# Designing a minibinder for flagellar FliJ

The target is the flagellar FliJ protein from Verrucomicrobiota.

Target sequence: MQSILRLREAAQEKALEQYGLSVRQRKAAEEHLRLKEAKIVEIEGAIRDTRSFLFDPQTQMAYSYGLIGAQADSDLAQAQVLQAKQEEQKAFNAFLEKKKEVDVFEKLRKRQVAEHFQESIKSEQKEAEDTFNARRK

Starting binder: MKASLKLLIELAENAREQYLETGDEKYRENLAEFVEEVIELAAEVRNSDNPEEKELYKKALEVIKAAEKVLN

Predicted structure:
Amino acid sequence: MQSILRLREAAQEKALEQYGLSVRQRKAAEEHLRLKEAKIVEIEGAIRDTRSFLFDPQTQMAYSYGLIGAQADSDLAQAQVLQAKQEEQKAFNAFLEKKKEVDVFEKLRKRQVAEHFQESIKSEQKEAEDTFNARRK
Amino acid sequence: MKASLKLLIELAENAREQYLETGDEKYRENLAEFVEEVIELAAEVRNSDNPEEKELYKKALEVIKAAEKVLN
């Protein structure tokens, strides 16, 4: 029983680490998308500024090709974000499955530890408040 | 144990951020699950003399307090 529990706890820890990696990968994909979206805004601004000042067909055509490329990059980045979100959800579900296997025997103890910790923190905060108020008086 | 607490703090913060951004109840449920684990691990390092573990303990308390405002 205890050796089986230790194996399941190790699997849970590994699944938690894999989930953490997937969160970081999703955030990295979201930042990559923001950079691609910023490039679109930059090019649109350049197009607007050039039209407002002087017309130059070759410059406008170059910006138009650049905008098409930037939009394609943004579309790919959006797809990468969606894929990373799906992988994040899969990794979280895998973690929850391993956690359920551990929690069968640990849930009451974990709840009791959490309740005692919260009570201890509450008492420390109250003592600090009482000490502070006494000093003000 | 220290690495696991740091990771769980990060994941609780992520769940809270996602809940506040989306209103999706699955992130509130995720937050509750990760805070439960943060509490357990924070209790283990509460009296540590290690400066890194002291800093993690402080961060854990901040995360727990922020989560209580969302969960309660």

All structures and binding effects here are computed predictions, not measurements.

## Trial 1

Problem: Against the parent sequence, initially the starting binder, is the L7N/E33R variant's predicted binding stronger or weaker?

Solution: Weaker, so the parent stays. In binder helix 1, L7 rests against target L16 and E17, while polar asparagine only grazes E17 and R24. In helix 2, arginine trades E33's salt bridge to target K99 for contact with L96. Either loss could matter.

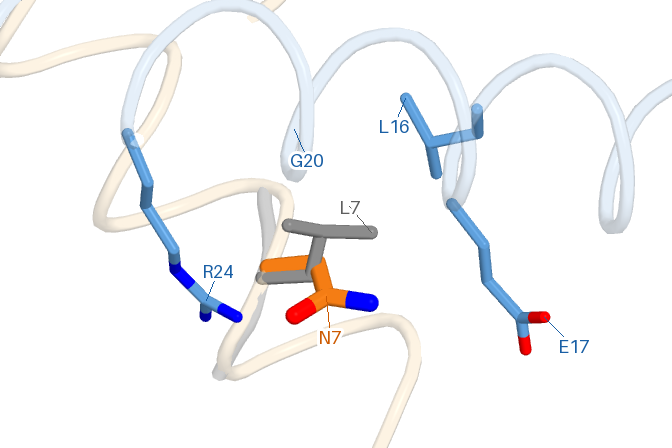
L7N near target L16, E17 and R24, with the old side chain gray, the new one orange and target residues blue. These views use one predicted model apiece and draw its polar contacts as dashes; a bond that most other predictions lack is treated as absent in the text.

## Trial 2

Problem: Are E37Q and R46W together predicted to strengthen or weaken binding?

Solution: Predicted to weaken it. These helix 2 residues originally form salt bridges, E37 with target K110 and R46 with target E124. Neither uncharged replacement holds a lasting contact. The binder shifts, and its L61 leaves target F117 and I121.

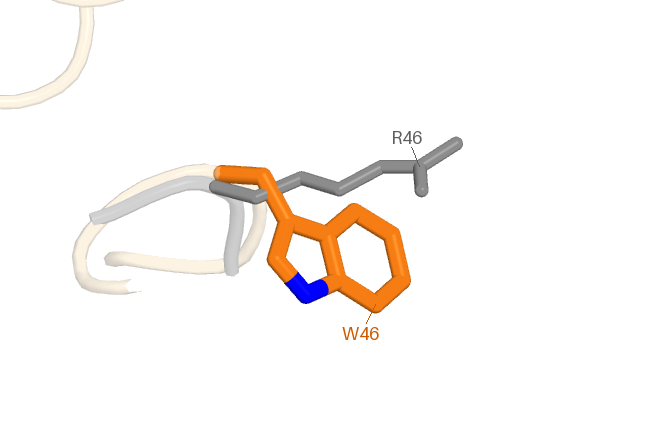
R46W, with no target residue close enough to draw.

## Trial 3

Problem: Indicate whether L11E with L61M raises, lowers or preserves predicted binding.

Solution: Lowers it. Binder L11, in helix 1, nestles among target L16, Y19 and V23. Glutamate keeps Y19 and pairs with target R24, while methionine in helix 3 loses L61's hold on target F117 and I121. The new salt bridge apparently cannot repay the lost hydrophobic contact.

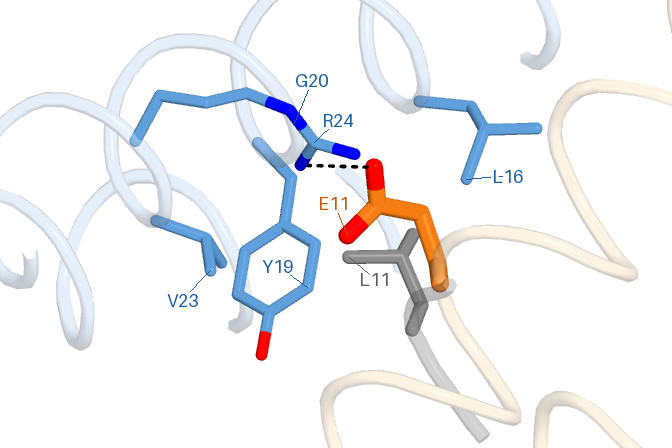
L11E among target L16, Y19, V23 and R24.

## Trial 4

Problem: Pick the word for the K26Q/R46K variant's predicted binding: stronger or weaker?

Solution: Neither; about equal, and the parent stays. Binder position 26, in helix 2, still touches target Q89 but loses its hydrogen bond. Lysine at 46 drops arginine's contacts with target F117, S120 and E124. The contacts don't explain why this costs so little.

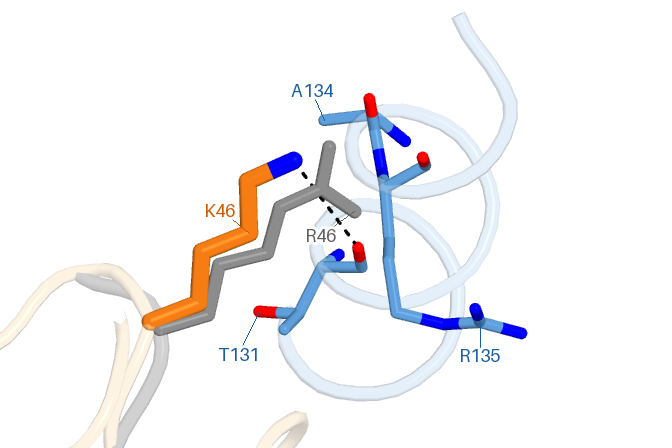
R46K with target T131, A134 and R135.

## Trial 5

Problem: Are L7K, L8I and L61F together predicted to strengthen or weaken binding?

Solution: Predicted to weaken it greatly, with no reliable placement of the binder. The parent's L7 and L8 cover target L16, and its L61 meets target F117 and I121. Changing charge and shape may disturb both hydrophobic patches at once.

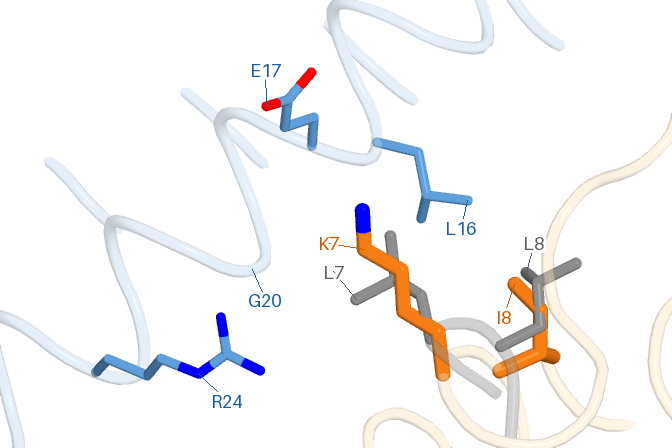
L7K and L8I near target L16, E17 and R24.

## Trial 6

Problem: Indicate whether L11W with Q18W raises, lowers or preserves predicted binding.

Solution: Lowers it sharply, leaving the binding position uncertain. Binder L11 sits against target L16, Y19 and V23, while Q18, farther along helix 1, only brushes target R26. Tryptophan may be too bulky at either site.

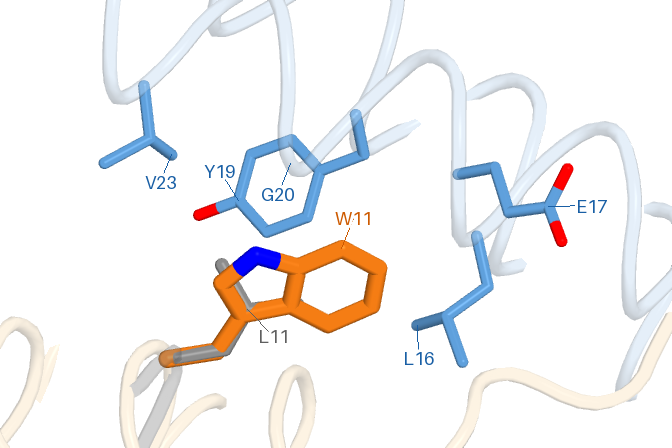
L11W laid onto the parent's pose, near target L16, Y19 and V23.

## Trial 7

Problem: Is the L8F/E10T/Y57E variant's predicted binding stronger or weaker?

Solution: Much weaker, and no convincing complex emerges. The substitutions enlarge the binder residue touching target L16, remove the acid paired with target R24, and replace the helix 3 ring against target F117 with a charge. Their effects cannot be separated.

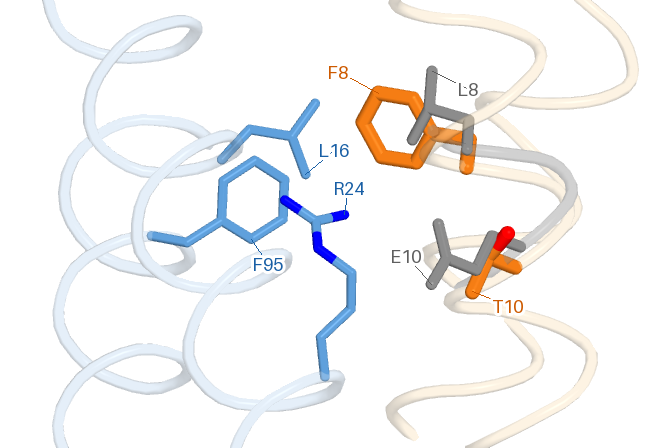
L8F and E10T near target L16, R24 and F95.

## Trial 8

Problem: Is the L8K/E10R variant predicted to strengthen or weaken binding?

Solution: Predicted to weaken it severely, again without a dependable arrangement. Lysine replaces the helix 1 leucine on hydrophobic target L16, and arginine replaces the glutamate paired with target R24. A poorly solvated charge and repulsion are plausible causes.

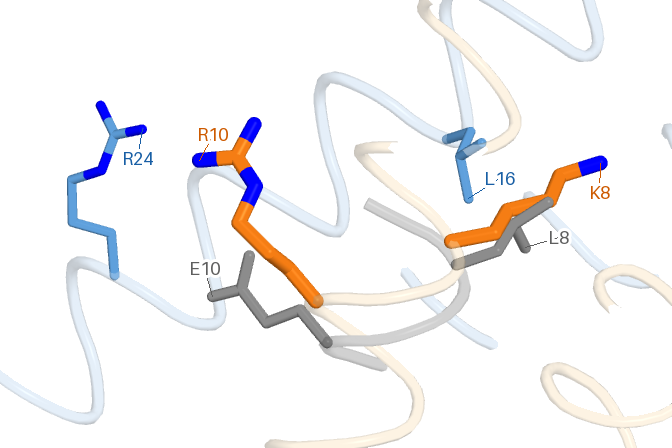
E10R and L8K near target L16 and R24.

## Trial 9

Problem: Indicate whether combining N14Y, E37D and R46Q raises, lowers or preserves predicted binding.

Solution: Lowers it. In helix 1, N14 touches target V23 and K27 and hydrogen-bonds to R26, but tyrosine lies against target E88 and F92 instead. Binder D37 pairs with target K99 and K110, and Q46 hydrogen-bonds to target S120 and E124. However, the binder shifts, separating its L8 from target L16 and breaking its E10 salt bridge to target R24, which may outweigh the gains.

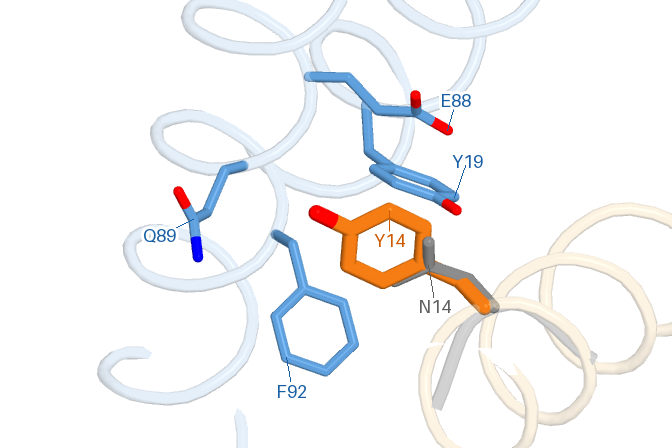
N14Y near target Y19, E88 and F92.

## Trial 10

Problem: Pick the word for the L7R/E33Y/E40Y variant's predicted binding: stronger or weaker?

Solution: Far weaker, with no trustworthy docking. Arginine puts a charge where binder L7 meets target L16, while the helix 2 tyrosines remove acids paired with target K99 and R109. Any of these could contribute.

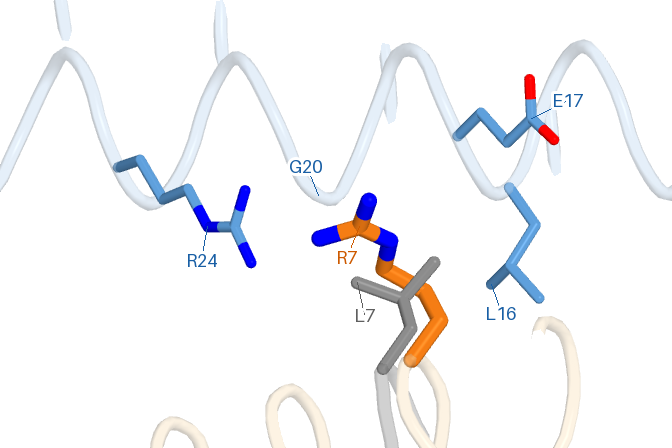
L7R near target L16, E17 and R24.

## Trial 11

Problem: Are E10Y and E33T together predicted to strengthen or weaken binding?

Solution: Predicted to strengthen it, so this becomes the parent sequence. Binder Y10 gives up the salt bridge to target R24 but lies against both R24 and V23. Binder T33 likewise touches target K99 without pairing charges. Arginine and lysine have long nonpolar stems, so snug contact may serve better here than exposed salt bridges. Neither substitution can take sole credit.

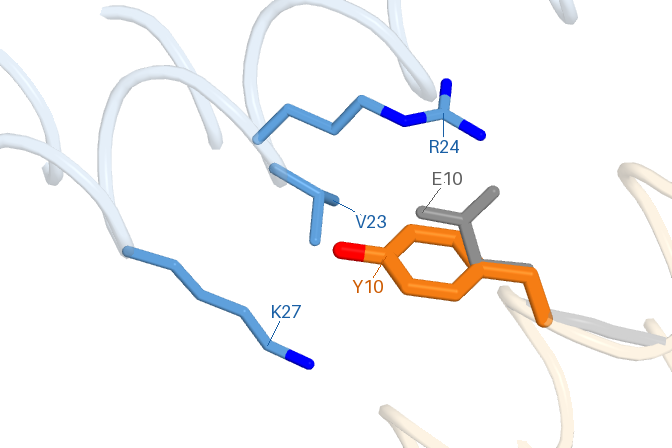
E10Y beside target V23, R24 and K27.

## Trial 12

Problem: Indicate whether N14S with Y57E raises, lowers or preserves predicted binding.

Solution: Roughly preserves it, and the parent stays. Binder S14 replaces asparagine's contacts with target V23 and R26 with a hydrogen bond to K27. Binder E57 only skims target F117, suggesting that the tyrosine there is not essential.

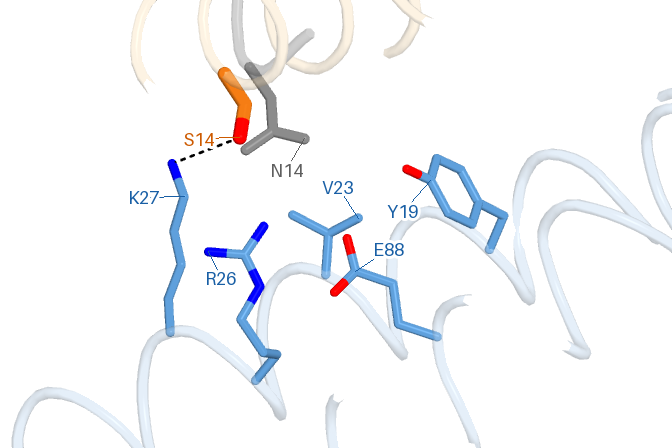
N14S near target V23, R26 and K27.

## Trial 13

Problem: Is the I39Y/A43L/Y57I variant's predicted binding stronger or weaker?

Solution: Weaker. All three original binder residues touch target F117. In helix 2, Y39 keeps that contact but swaps target A114 for V113, and L43 turns to target V113 and H116. Binder I57 loses touch, and binder R46 loses its salt bridge to target E124. Larger side chains may fit poorly around F117.

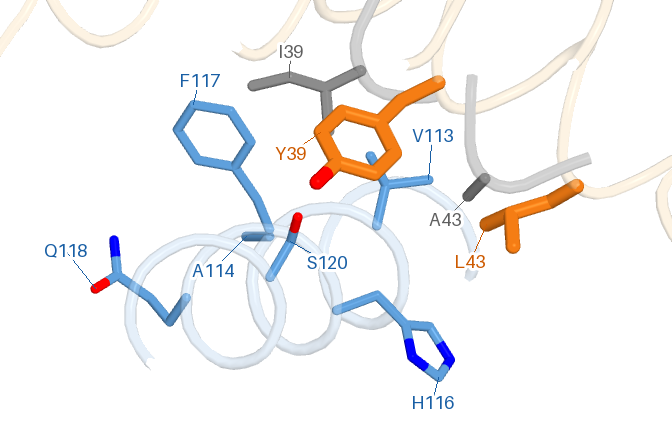
I39Y and A43L around target V113, H116 and F117.

## Trial 14

Problem: Are L7M, E17D and Y57D together predicted to strengthen or weaken binding?

Solution: Predicted to weaken it greatly. Binder M7 still reaches target L16 and adds G20. But the shorter acid at binder position 17, in helix 1, loses its salt bridge to target K27, and D57 leaves target F117. Binder I39 also slips off target A114. The losses may be cumulative.

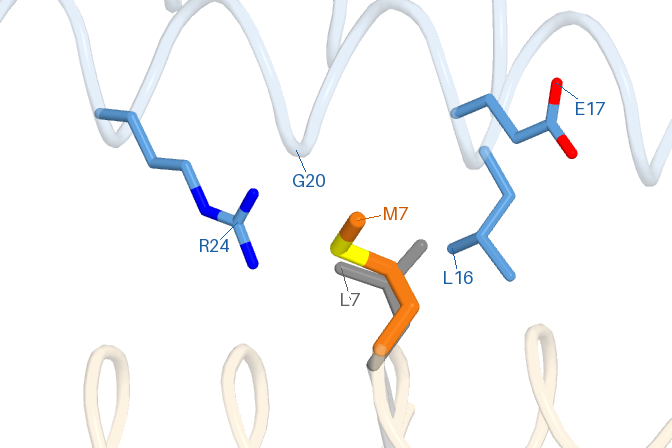
L7M near target L16, E17 and G20.

## Trial 15

Problem: Indicate whether combining L7Y, L8F and F34L raises, lowers or preserves predicted binding.

Solution: Lowers it sharply. Both new helix 1 rings retain target L16, and F8 reaches target F95. In helix 2, leucine keeps F34's contacts with target Y19 and F92 but loses F95. Polar links to target K27 and Q89 also vanish. This aromatic patch probably needs a particular shape as well as hydrophobicity.

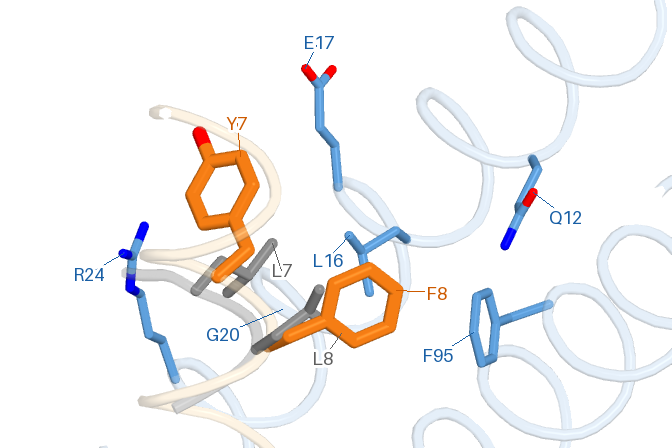
L7Y and L8F near target L16, E17 and F95.

## Trial 16

Problem: Pick the word for the Q18E/K26Q variant's predicted binding: stronger or weaker?

Solution: Stronger, making it the new parent. Binder Q18 only brushes target R26, whereas glutamate forms a salt bridge with it, despite nearby target E30. Binder Q26 loses lysine's hydrogen bond to target Q89, and binder Y27 gains one to target E88. The new charge pair plausibly helps, though Q18E is not tested alone.

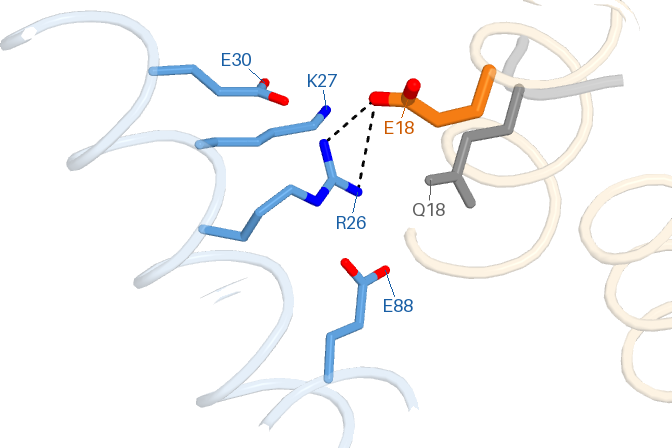
Q18E near target R26, K27 and E30.

## Trial 17

Problem: Are N14D, E29K and E40L together predicted to strengthen or weaken binding?

Solution: Predicted to strengthen it, and all three carry forward. Binder N14 hydrogen-bonds to target K27, while aspartate pairs with both R26 and K27 and touches V23, despite nearby target E88. In helix 2, neither E29 nor E40 holds a lasting contact in this parent. K29 only grazes target L96, but L40 settles against target K110 and V113. Charge matching and nonpolar contact may both help.

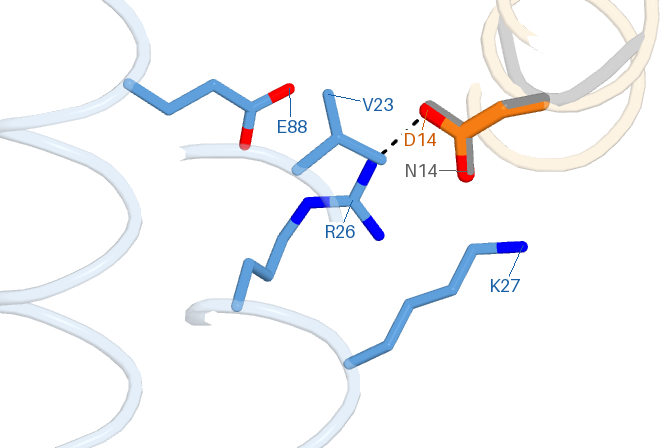
N14D among target V23, R26, K27 and E88.

## Trial 18

Problem: Indicate whether A15L with N30L raises, lowers or preserves predicted binding.

Solution: Lowers it greatly. In helix 2, leucine keeps N30's contact with target F92 but cannot make its hydrogen bond to target Y19. In helix 1, L15 adds bulk yet only brushes Y19, and binder L11 loses target L16. Crowding or the missing hydrogen bond could be responsible.

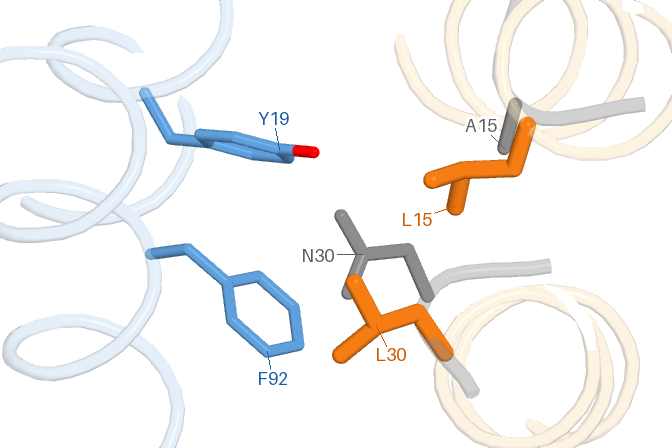
N30L and A15L beside target Y19 and F92.

## Trial 19

Problem: Is the L40F/A43P variant's predicted binding stronger or weaker?

Solution: Neither; about equal, so the parent stays. Binder F40 keeps target K110 and V113 and adds R109, while P43 still touches target F117. Proline tends to strain helices, which might offset the extra contact.

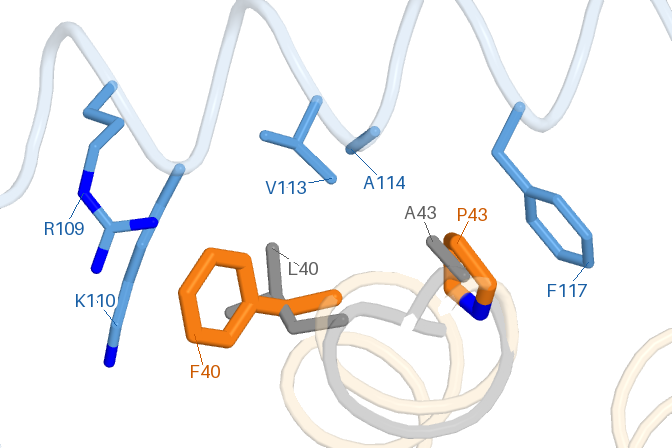
L40F and A43P near target R109, K110, V113 and F117.

## What the target wants

The best design comes from trial 17. It carries E10Y, N14D, Q18E, K26Q, E29K, E33T and E40L, and is predicted to bind far better than the start, with a confidently modelled interface.

Final binder: MKASLKLLIYLAEDAREEYLETGDEQYRKNLATFVEEVILLAAEVRNSDNPEEKELYKKALEVIKAAEKVLN

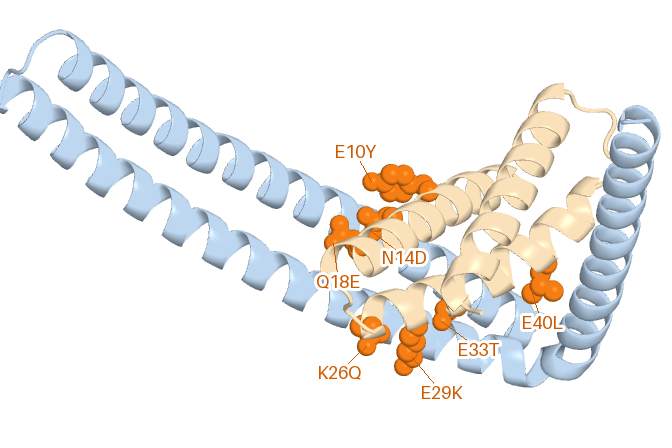
The final complex, with the target pale blue, the binder pale orange and side chains changed from the start as orange spheres.

Most substitutions were tested in groups, so preferences at single positions are inferences. The predictions favor leucines at binder positions 7, 8 and 11 against target L16, phenylalanine at 34 among target Y19, F92 and F95, and asparagine at 30 to hydrogen-bond with Y19. Around target F117, they favor keeping binder I39, L61 and a small residue at 43. Binder R46 and Y57 also touch F117 but appear more replaceable.

Acids suit binder positions 14 and 18, facing target R26 and K27, and the retained E36 and E37 pair with target K99. Not every basic target residue calls for an acid, though: the predictions favor binder Y10 by target V23 and R24, T33 against target K99, and a hydrophobic residue at 40 against target K110 and V113.

Avoid charged or bulky replacements for the helix 1 leucines, enlarging binder positions 39 and 43 together, and filling 15 and 30 with leucine. Every variant that does so is predicted to bind worse.